The target is a glutaredoxin from Euryarchaeota, and the sequence shown may be a single domain of it. Glutaredoxins are small redox proteins, many of which use a Cys-X-X-Cys motif to exchange disulfides.

Target sequence: MSLKDEMDFELRHVDGEIETDAVLFALSTCGWCKQTRMYLEMEEISYDYVYVDLTEGEEREKILAVLDKYNPDQSFPTLVLNDGKDVILGFEEEEIEAAVARA

The binder is a minibinder of 83 residues, built from helices.

Starting design: GGEGFSEEEIEELFKEIQGLFNDFVNGDLDEEKLKKIMEKASPEIKEVLEKMLKLYQSKKYSPEDIEEIFDEMLEKLKKLKRR

Backbone model:
């Protein structure tokens, strides 16, 4: 079962030359989340994302349940890739680069 | 776009713009810092930074408004990097 098979909710997809299964849990009001998106897109790394603060009800509950599995503190941003083997908390360029190299 | 910009210059500009958006989201945008970045930016990037400044000064903007400018900036930065 791939990482994205766990995502029983809508994600926004961003294409990139470097294809990954990365999923970014973010808030629309979060500067580090925007910094992470900028880094991923400038490096041409594909990813999916969701702005949790713009969801509600059952959809939000589903998103938070998956986030809790990978990051119990439910902090933002949280970037998950490589079938859940790599979880990156906060804006961390070097960690992202290393995880993408393992993809 | 991107005439005369080295890869190092593009990366520096990118990091500065990352900082501007972080400050914008937090409501702490430094207009003097933004002006300095505008002086060295390409015309296309400068245009987006002018929109950012106008939106900030209006004091009437939403997270969606910031997201629109952010997406426009990303498009322009990608063009600059792609040469």
């Amino acid at each position: 079962m791939s990482l994205k098979d766990e995502m029983d909710f809508e994600l926004r997809h961003v294409d990139g030359e470097i294809e990954t299964d990365a999923v970014l849990f973010a808030l629309s009001t979060c500067g580090w989340c925007k910094q992470t998106r900028m880094y991923l897109e400038m490096e041409e790394i594909s990813y999916d994302y969701v702005y949790v603060d713009l969801t509600e009800g059952e959809e939000r509950e589903k998103i938070l349940a998956v986030l809790d599995k990978y990051n119990p503190d439910q902090s933002f941003p949280t970037l998950v890739l490589n079938d859940g083997k790599d979880v990156i908390l906060g804006f961390e360029e070097e960690e992202i680069e290393a995880a993408v190299a393992r993809a | 776009g991107g005439e005369g910009f080295s890869e190092e210059e593009i990366e520096e500009l990118f990091k500065e713009i990352q900082g501007l958006f972080n400050d914008f989201v937090n409501g702490d945008l430094d207009e003097e810092k933004l002006k300095k970045i505008m002086e060295k930016a390409s015309p296309e990037i400068k245009e987006v930074l002018e929109k950012m400044l106008k939106l900030y000064q209006s004091k009437k903007y939403s997270p969606e408004d910031i997201e629109e400018i952010f997406d426009e900036m990303l498009e322009k930065l990608k063009k600059l990097k792609r040469r």

The site centers on one target helix and the loop leading into it. The loop supplies Ser28, Thr29 and Cys30. The helix runs through Gly31, Trp32, Lys34, Gln35, Arg37, Met38, Tyr39, Glu41, Met42 and Glu43, with Glu44 just beyond. Tyr49 and Tyr51 lie on neighboring strands, Leu54 and Phe91 in loops, and Glu93 on another helix. The surface is therefore mixed: a greasy strip around Met38 and Met42, a basic patch at Lys34 and Arg37, and acidic residues at Glu41, Glu43, Glu44 and Glu93.

The binder meets this site with its helices 1 and 4. In the starting design, Phe14, Ile17, Leu74 and Leu77 cover the methionines, while Glu67 and Asp71 face the basic patch. Each structure is a model, and each effect on binding is a computed judgment, drawn from how a structure predictor rated the interface; nothing here is measured.

Each trial changes the baseline, meaning the best design so far, and the result replaces it only if it is predicted to be better.

**Trial 1: E67A**

The mutation E67A, on binder helix 4, is predicted to be harmful, so the baseline stays. In the baseline, Glu67 forms salt bridges with the target's Lys34 and Arg37, hydrogen-bonds to Tyr51 and packs against that ring. Ala67 keeps only the packing on Tyr51. The modelled pose also shifts, with several contacts changing on helix 1. The likely reason is charge: alanine leaves two basic target residues without their acidic partner.

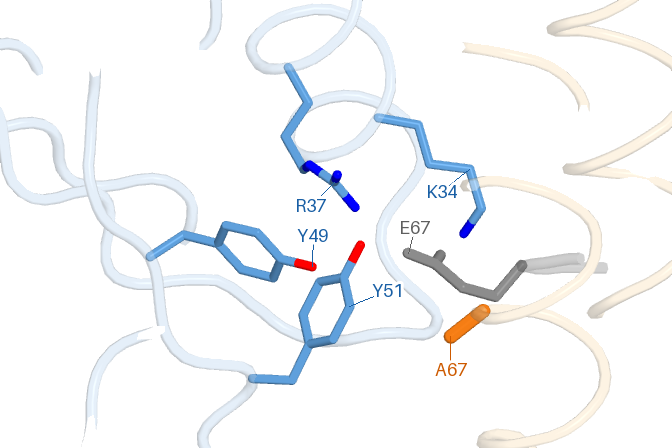
E67A with the target's Lys34, Arg37, Tyr49 and Tyr51; the old side chain is gray, the new one orange and the target's residues blue. Here and below, any dashes link polar atoms that lie close in one sampled model; some don't hold up in repeat predictions, and the text doesn't count them.

**Trial 2: L74F**

Position 74 lies further along helix 4, and L74F puts an aromatic ring there. The change is predicted to be severely harmful, and the baseline is kept. Leu74 packs on the target's Met38 and Glu41. With Phe74 the model no longer settles on a placement it trusts, so no new contacts can be read. Phenylalanine is bulkier than leucine, and a lack of room for the ring is a plausible cause, though not one the model can show.

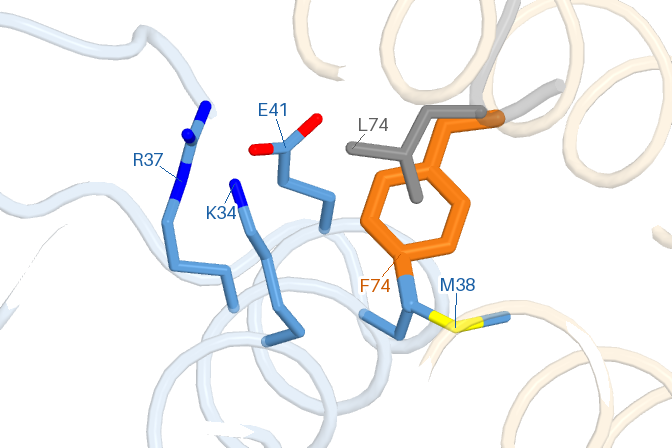
L74F with the target's Lys34, Arg37, Met38 and Glu41.

**Trial 3: E67W**

Position 67 is changed again, this time by E67W, which is predicted to be very harmful; the baseline is unchanged. The glutamate's salt bridges to the target's Lys34 and Arg37, and its hydrogen bond to Tyr51, are what is at stake. Once tryptophan takes its place, the predicted complex has no reliable arrangement. Tryptophan is large and uncharged, so it probably fails here on both counts: it cannot pair with the basic residues, and it needs more space.

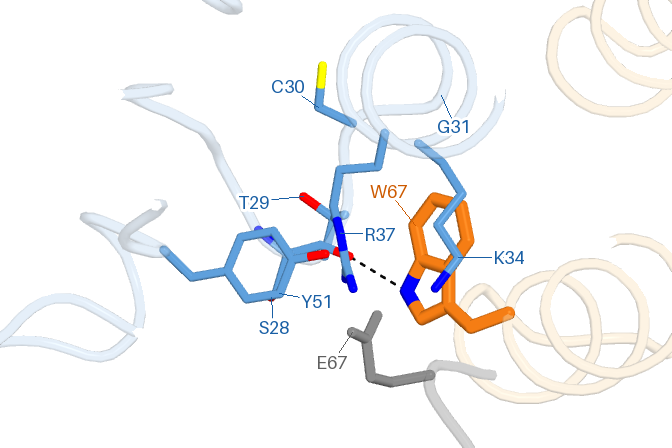
E67W with the target's Ser28, Thr29, Cys30, Gly31, Lys34, Arg37 and Tyr51.

**Trial 4: P63A**

At position 63 of helix 4, the mutation P63A is predicted to be harmless, making little difference either way, and the baseline carries on as before. Pro63 packs on the target's Thr29. The smaller Ala63 makes only slight contact with Ser28 and Thr29. The loss of packing seems to cost little, which suggests that this edge of the interface contributes modestly.

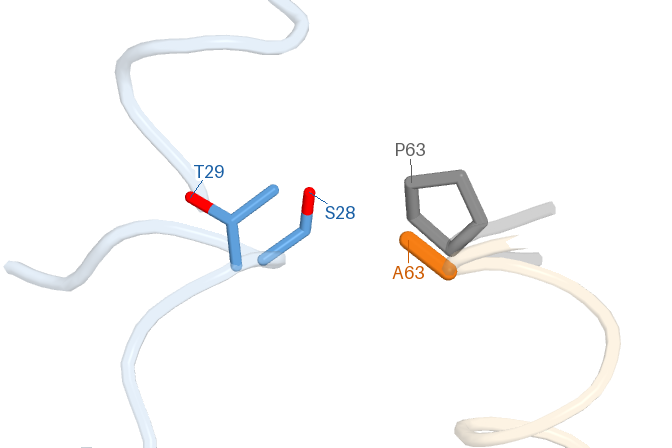
P63A with the target's Ser28 and Thr29.

**Trial 5: K78D**

K78D reverses a charge on helix 4. It is predicted to be extremely harmful and is not carried forward. Lys78 packs on the target's Glu41 and forms a salt bridge with it. Asp78 instead sits near Glu44, another acid. The inference is straightforward: this part of the target is rich in negative charge, so a basic side chain is attracted where an acidic one is repelled.

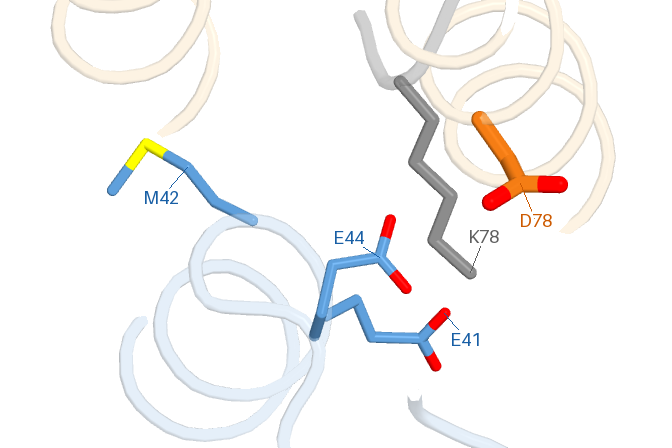
K78D with the target's Glu41, Met42 and Glu44.

**Trial 6: F21H**

The next mutation, F21H, is on helix 1 and is predicted to be highly harmful; the baseline remains in place. Phe21 makes only marginal contact with the target's Met38, yet with His21 the model finds no dependable pose at all. So small a contact does not explain so large a loss. Histidine is more polar than phenylalanine, but the contacts do not reveal why that should matter so much here.

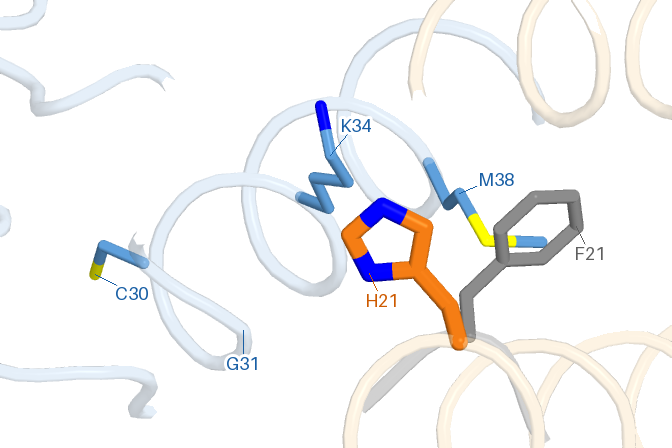
F21H, laid onto the earlier design's pose, with the target's Cys30, Gly31, Lys34 and Met38.

**Trial 7: Q18R**

Q18R, in the middle of helix 1, is predicted to be helpful, and it becomes part of the new baseline. Gln18 packs on the target's Gln35, Met38 and Phe91, and its side chain hydrogen-bonds to the backbone of Gln35. Arg18 gives up that hydrogen bond but keeps all the packing and adds a salt bridge with Glu93. Nearby, the binder's Asn22 gains hydrogen bonds to Gln35 and to the backbone of Trp32. A positive charge facing the acidic Glu93 is the likely benefit.

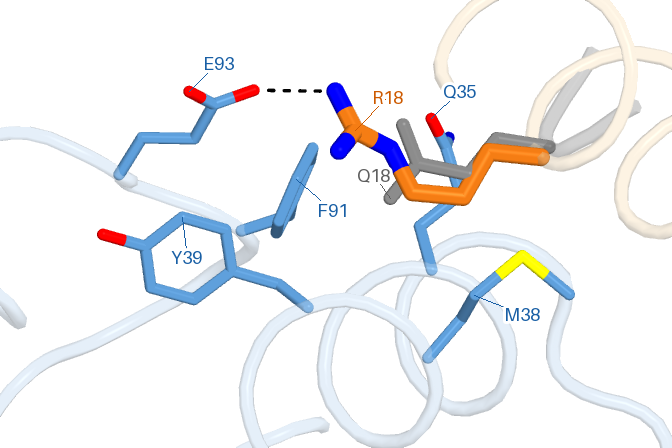
Q18R with the target's Gln35, Met38, Tyr39, Phe91 and Glu93.

**Trial 8: L74I**

Returning to position 74, L74I is predicted to be helpful. The baseline now carries Arg18 and Ile74. Where Leu74 packs on the target's Met38 and Glu41, Ile74 touches both and reaches Met42 as well. Other contacts move in both directions: Asn26 gains a hydrogen bond to the backbone of Gly31 and Lys78 a salt bridge with Glu44, while Asp71 loses its salt bridge with Arg37 and Leu77 its packing on Met38. Isoleucine is as greasy as leucine and similar in size, so the gain may come from its different shape against the methionines.

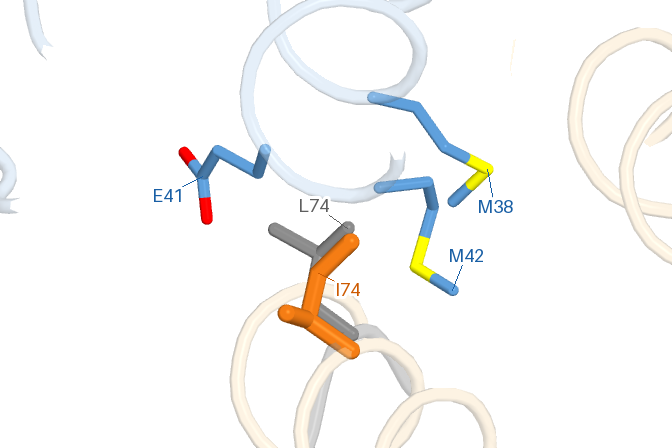
L74I with the target's Met38, Glu41 and Met42.

**Trial 9: R18Y**

R18Y replaces the new arginine with an aromatic residue. This is predicted to be strongly harmful, and Arg18 stays in the baseline. Tyr18 still packs on the target's Gln35 and Met38, but the packing on Phe91 and the salt bridge with Glu93 are gone. Asn22 also loses its contacts with Gln35 and its hydrogen bond to the backbone of Trp32. Tyrosine carries no positive charge to offer Glu93, which probably accounts for part of the drop.

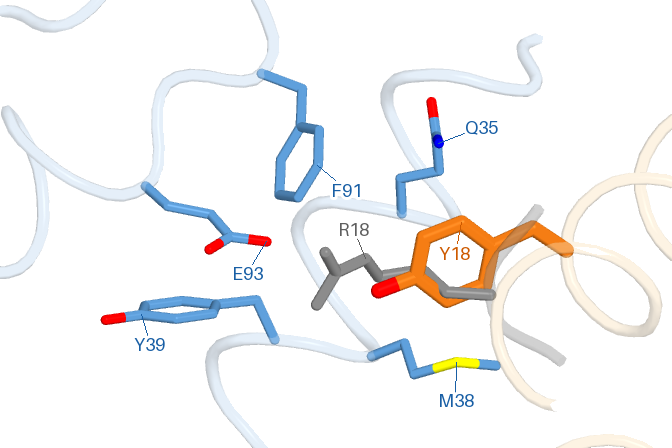
R18Y with the target's Gln35, Met38, Tyr39, Phe91 and Glu93.

**Trial 10: K81E**

Near the end of helix 4, K81E is another charge reversal. It is predicted to be harmless, with no real change, so the baseline keeps Lys81. In the current baseline that lysine's side chain hydrogen-bonds to the backbone of the target's Met42. Glu81 does little more than graze Met42. An acid might be expected to suffer near the target's glutamates, but the model places none of them in contact with it, and that may be why the swap is tolerated.

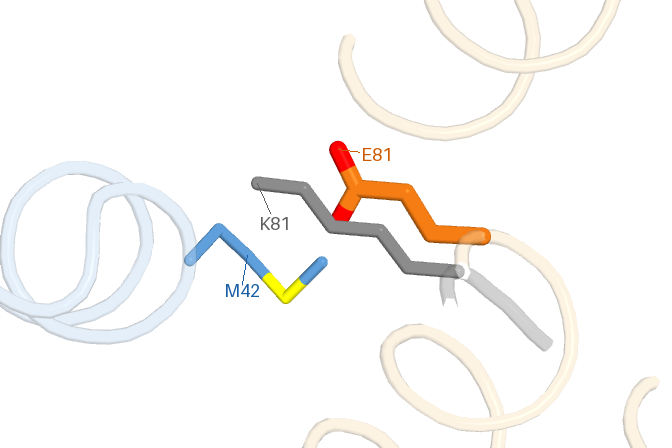
K81E with the target's Met42.

**Trial 11: L77R**

L77R, also on helix 4, is predicted to be profoundly harmful, and the baseline does not change. Leu77 packs on the target's Met42, and Arg77 does too, so the direct contact survives on paper. Elsewhere, Arg18 loses its packing on Gln35 and Phe91 but gains some on Tyr39, and Val25 no longer packs on Thr29. A likely reason is polarity: a charged side chain is a poor replacement for a greasy one against methionine.

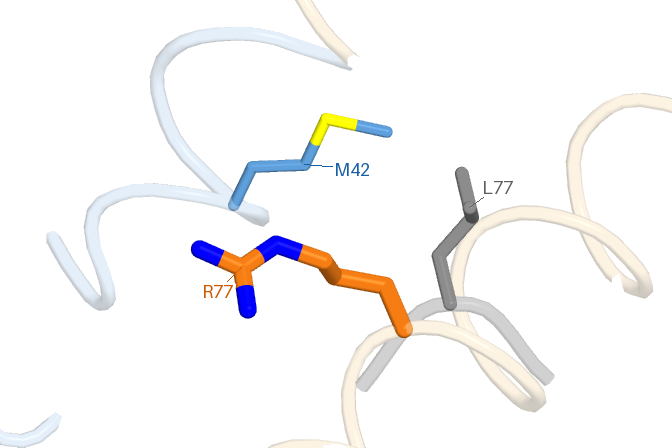
L77R with the target's Met42.

**Trial 12: R18M**

With R18M, position 18 receives a long side chain that has no charge. The mutation is predicted to be harmful, and Arg18 is retained. Met18 packs on the same target residues, Gln35, Met38 and Phe91, and its backbone hydrogen-bonds to Gln35. What it lacks is the salt bridge with Glu93. Lys15 of the binder picks up that pairing, but Asn22 loses its hydrogen bond to Gln35 and Asn26 its hydrogen bond to the backbone of Gly31. Packing alone, it seems, does not make up for the missing charge at position 18.

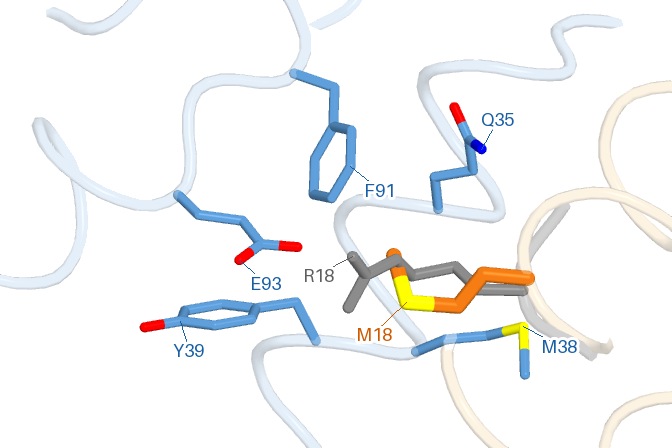
R18M with the target's Gln35, Met38, Tyr39, Phe91 and Glu93.

**Trial 13: I74V**

I74V trims the side chain at position 74. It is predicted to be harmless, about level with the baseline, which keeps Ile74. The isoleucine packs on the target's Met38, Glu41 and Met42; the smaller valine holds on to Met38 alone. Since the prediction hardly moves, Met38 may be the contact that matters most here, and a compact, branched, greasy side chain appears to be enough.

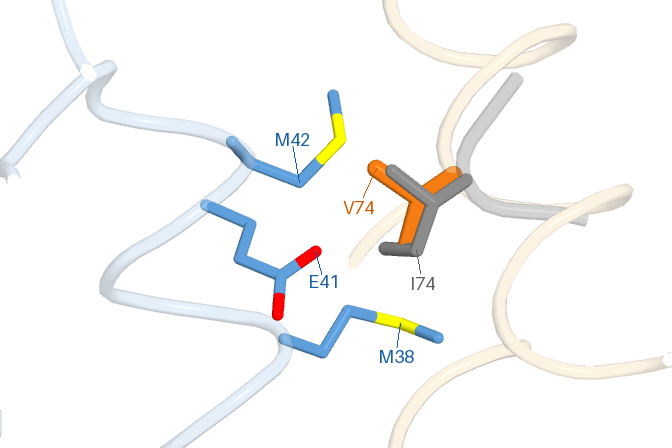
I74V with the target's Met38, Glu41 and Met42.

**Trial 14: N22S**

On helix 1, N22S swaps one small polar residue for another and is predicted to be harmless. The baseline goes on with Asn22. The asparagine packs on the target's Gly31 and Gln35 and hydrogen-bonds to Gln35 and to the backbone of Trp32. Ser22 keeps the packing and the Gln35 hydrogen bond, and bonds to the backbone of Gly31 instead of Trp32. Both side chains are small and polar, which probably explains why they are interchangeable.

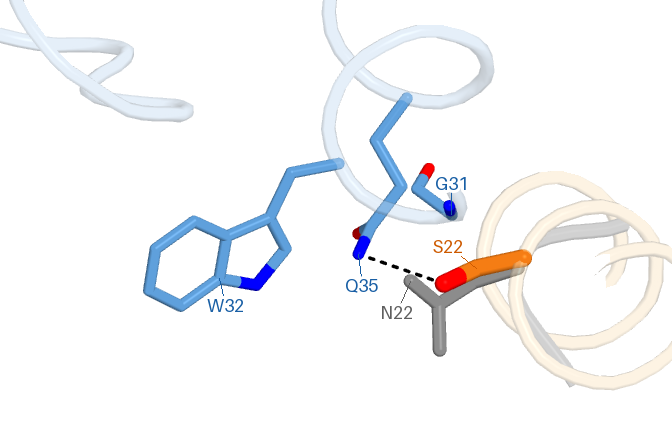
N22S with the target's Gly31, Trp32 and Gln35.

**Trial 15: F70H**

F70H, at the heart of helix 4, is predicted to be greatly helpful, and His70 joins Arg18 and Ile74 in the baseline. Phe70 packs on the target's Lys34, Arg37, Met38 and Glu41. His70 hydrogen-bonds to Lys34 and Glu41 while packing on Arg37 and Glu41. Around it, Phe14 gains packing on Tyr39, Phe21 on Lys34, and Arg18 a hydrogen bond to Gln35; Lys81 loses its bond to the backbone of Met42. Three of the four residues that Phe70 touches are charged, so a ring that can also hydrogen-bond plausibly suits them better.

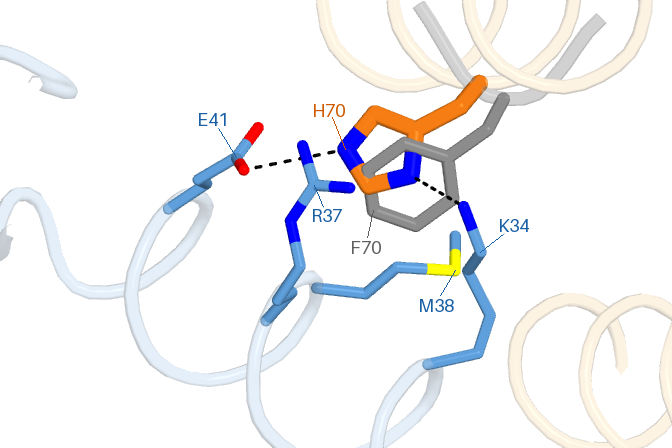
F70H with the target's Lys34, Arg37, Met38 and Glu41.

**Trial 16: E67D**

E67D shortens the acid at position 67 without removing its charge. The effect is predicted to be harmless, and the baseline still has Glu67. Asp67 preserves the salt bridges with the target's Lys34 and Arg37 and the hydrogen bond to Tyr51. Small packing contacts appear nearby, from Pro63 to Ser28 and from His70 to Lys34 and Met38. Keeping the negative charge is the probable reason that so little changes.

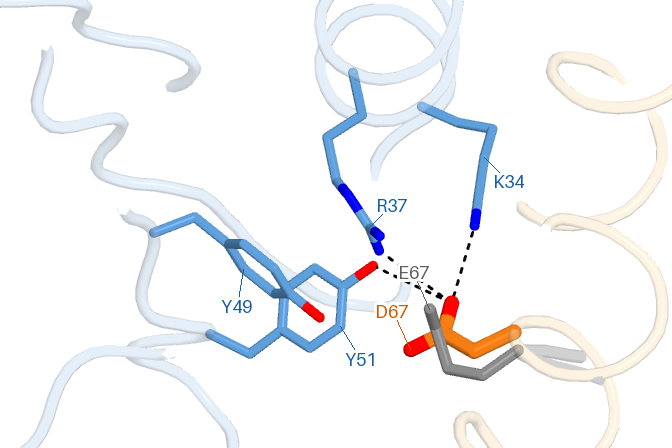
E67D with the target's Lys34, Arg37, Tyr49 and Tyr51.

**Trial 17: F21M**

F21M puts a flexible, greasy side chain at position 21 of helix 1. It is predicted to be harmless, and the baseline holds. In this baseline Phe21 packs on the target's Lys34 and Met38, and Met21 packs on the same two. His70 also gains packing on both. Methionine, like phenylalanine, is large and nonpolar, which fits the near-equal prediction.

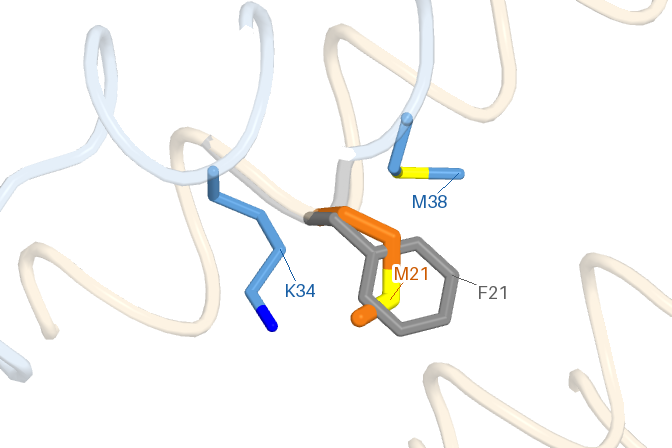
F21M with the target's Lys34 and Met38.

**The final design**

The best design overall is the baseline left by F70H. It differs from the start by Q18R + L74I + F70H, and is predicted to be far better, with a confidently modelled interface.

Final design: GGEGFSEEEIEELFKEIRGLFNDFVNGDLDEEKLKKIMEKASPEIKEVLEKMLKLYQSKKYSPEDIEEIHDEMIEKLKKLKRR

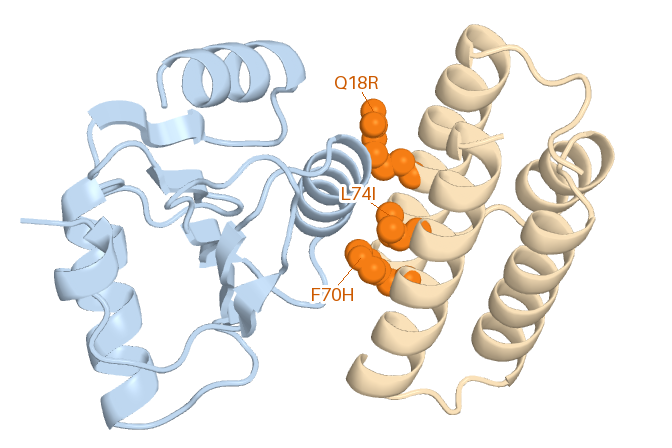
The whole final complex, with the target in pale blue, the binder in pale orange and the side chains that differ from the start as orange spheres.

**What this target wants from a binder**

The predictions favor a two-helix binder that matches the target's mixed surface patch by patch. Against the basic pair Lys34 and Arg37, position 67 needs an acid: aspartate serves about as well as glutamate, while alanine and tryptophan are both predicted to be worse. Near Glu93, position 18 does best with arginine, which joins packing to positive charge; glutamine, methionine and tyrosine all fall short of it. By Glu41 and Glu44, position 78 favors lysine over aspartate.

Along the methionine strip, position 74 wants a compact aliphatic side chain, with isoleucine or valine ahead of leucine and phenylalanine far behind. Position 77 should stay greasy, since arginine is predicted to cost a great deal. Position 70, set among charged residues, favors histidine over phenylalanine. Position 21 accepts phenylalanine or methionine, but histidine there is predicted to do great damage, for reasons the contacts leave open; the two substitutions were also tried on different baselines.

Some positions are forgiving. Alanine at 63, serine at 22 and glutamate at 81 each change little, so they offer room for other design needs. The main things to avoid are oversized rings at 67 and 74, acids close to the target's glutamates, and a charge set against Met42. Two like-charge neighbors remain in the final model, the binder's Glu11 by Glu43 and Asp71 by Glu41, and no trial tests either one.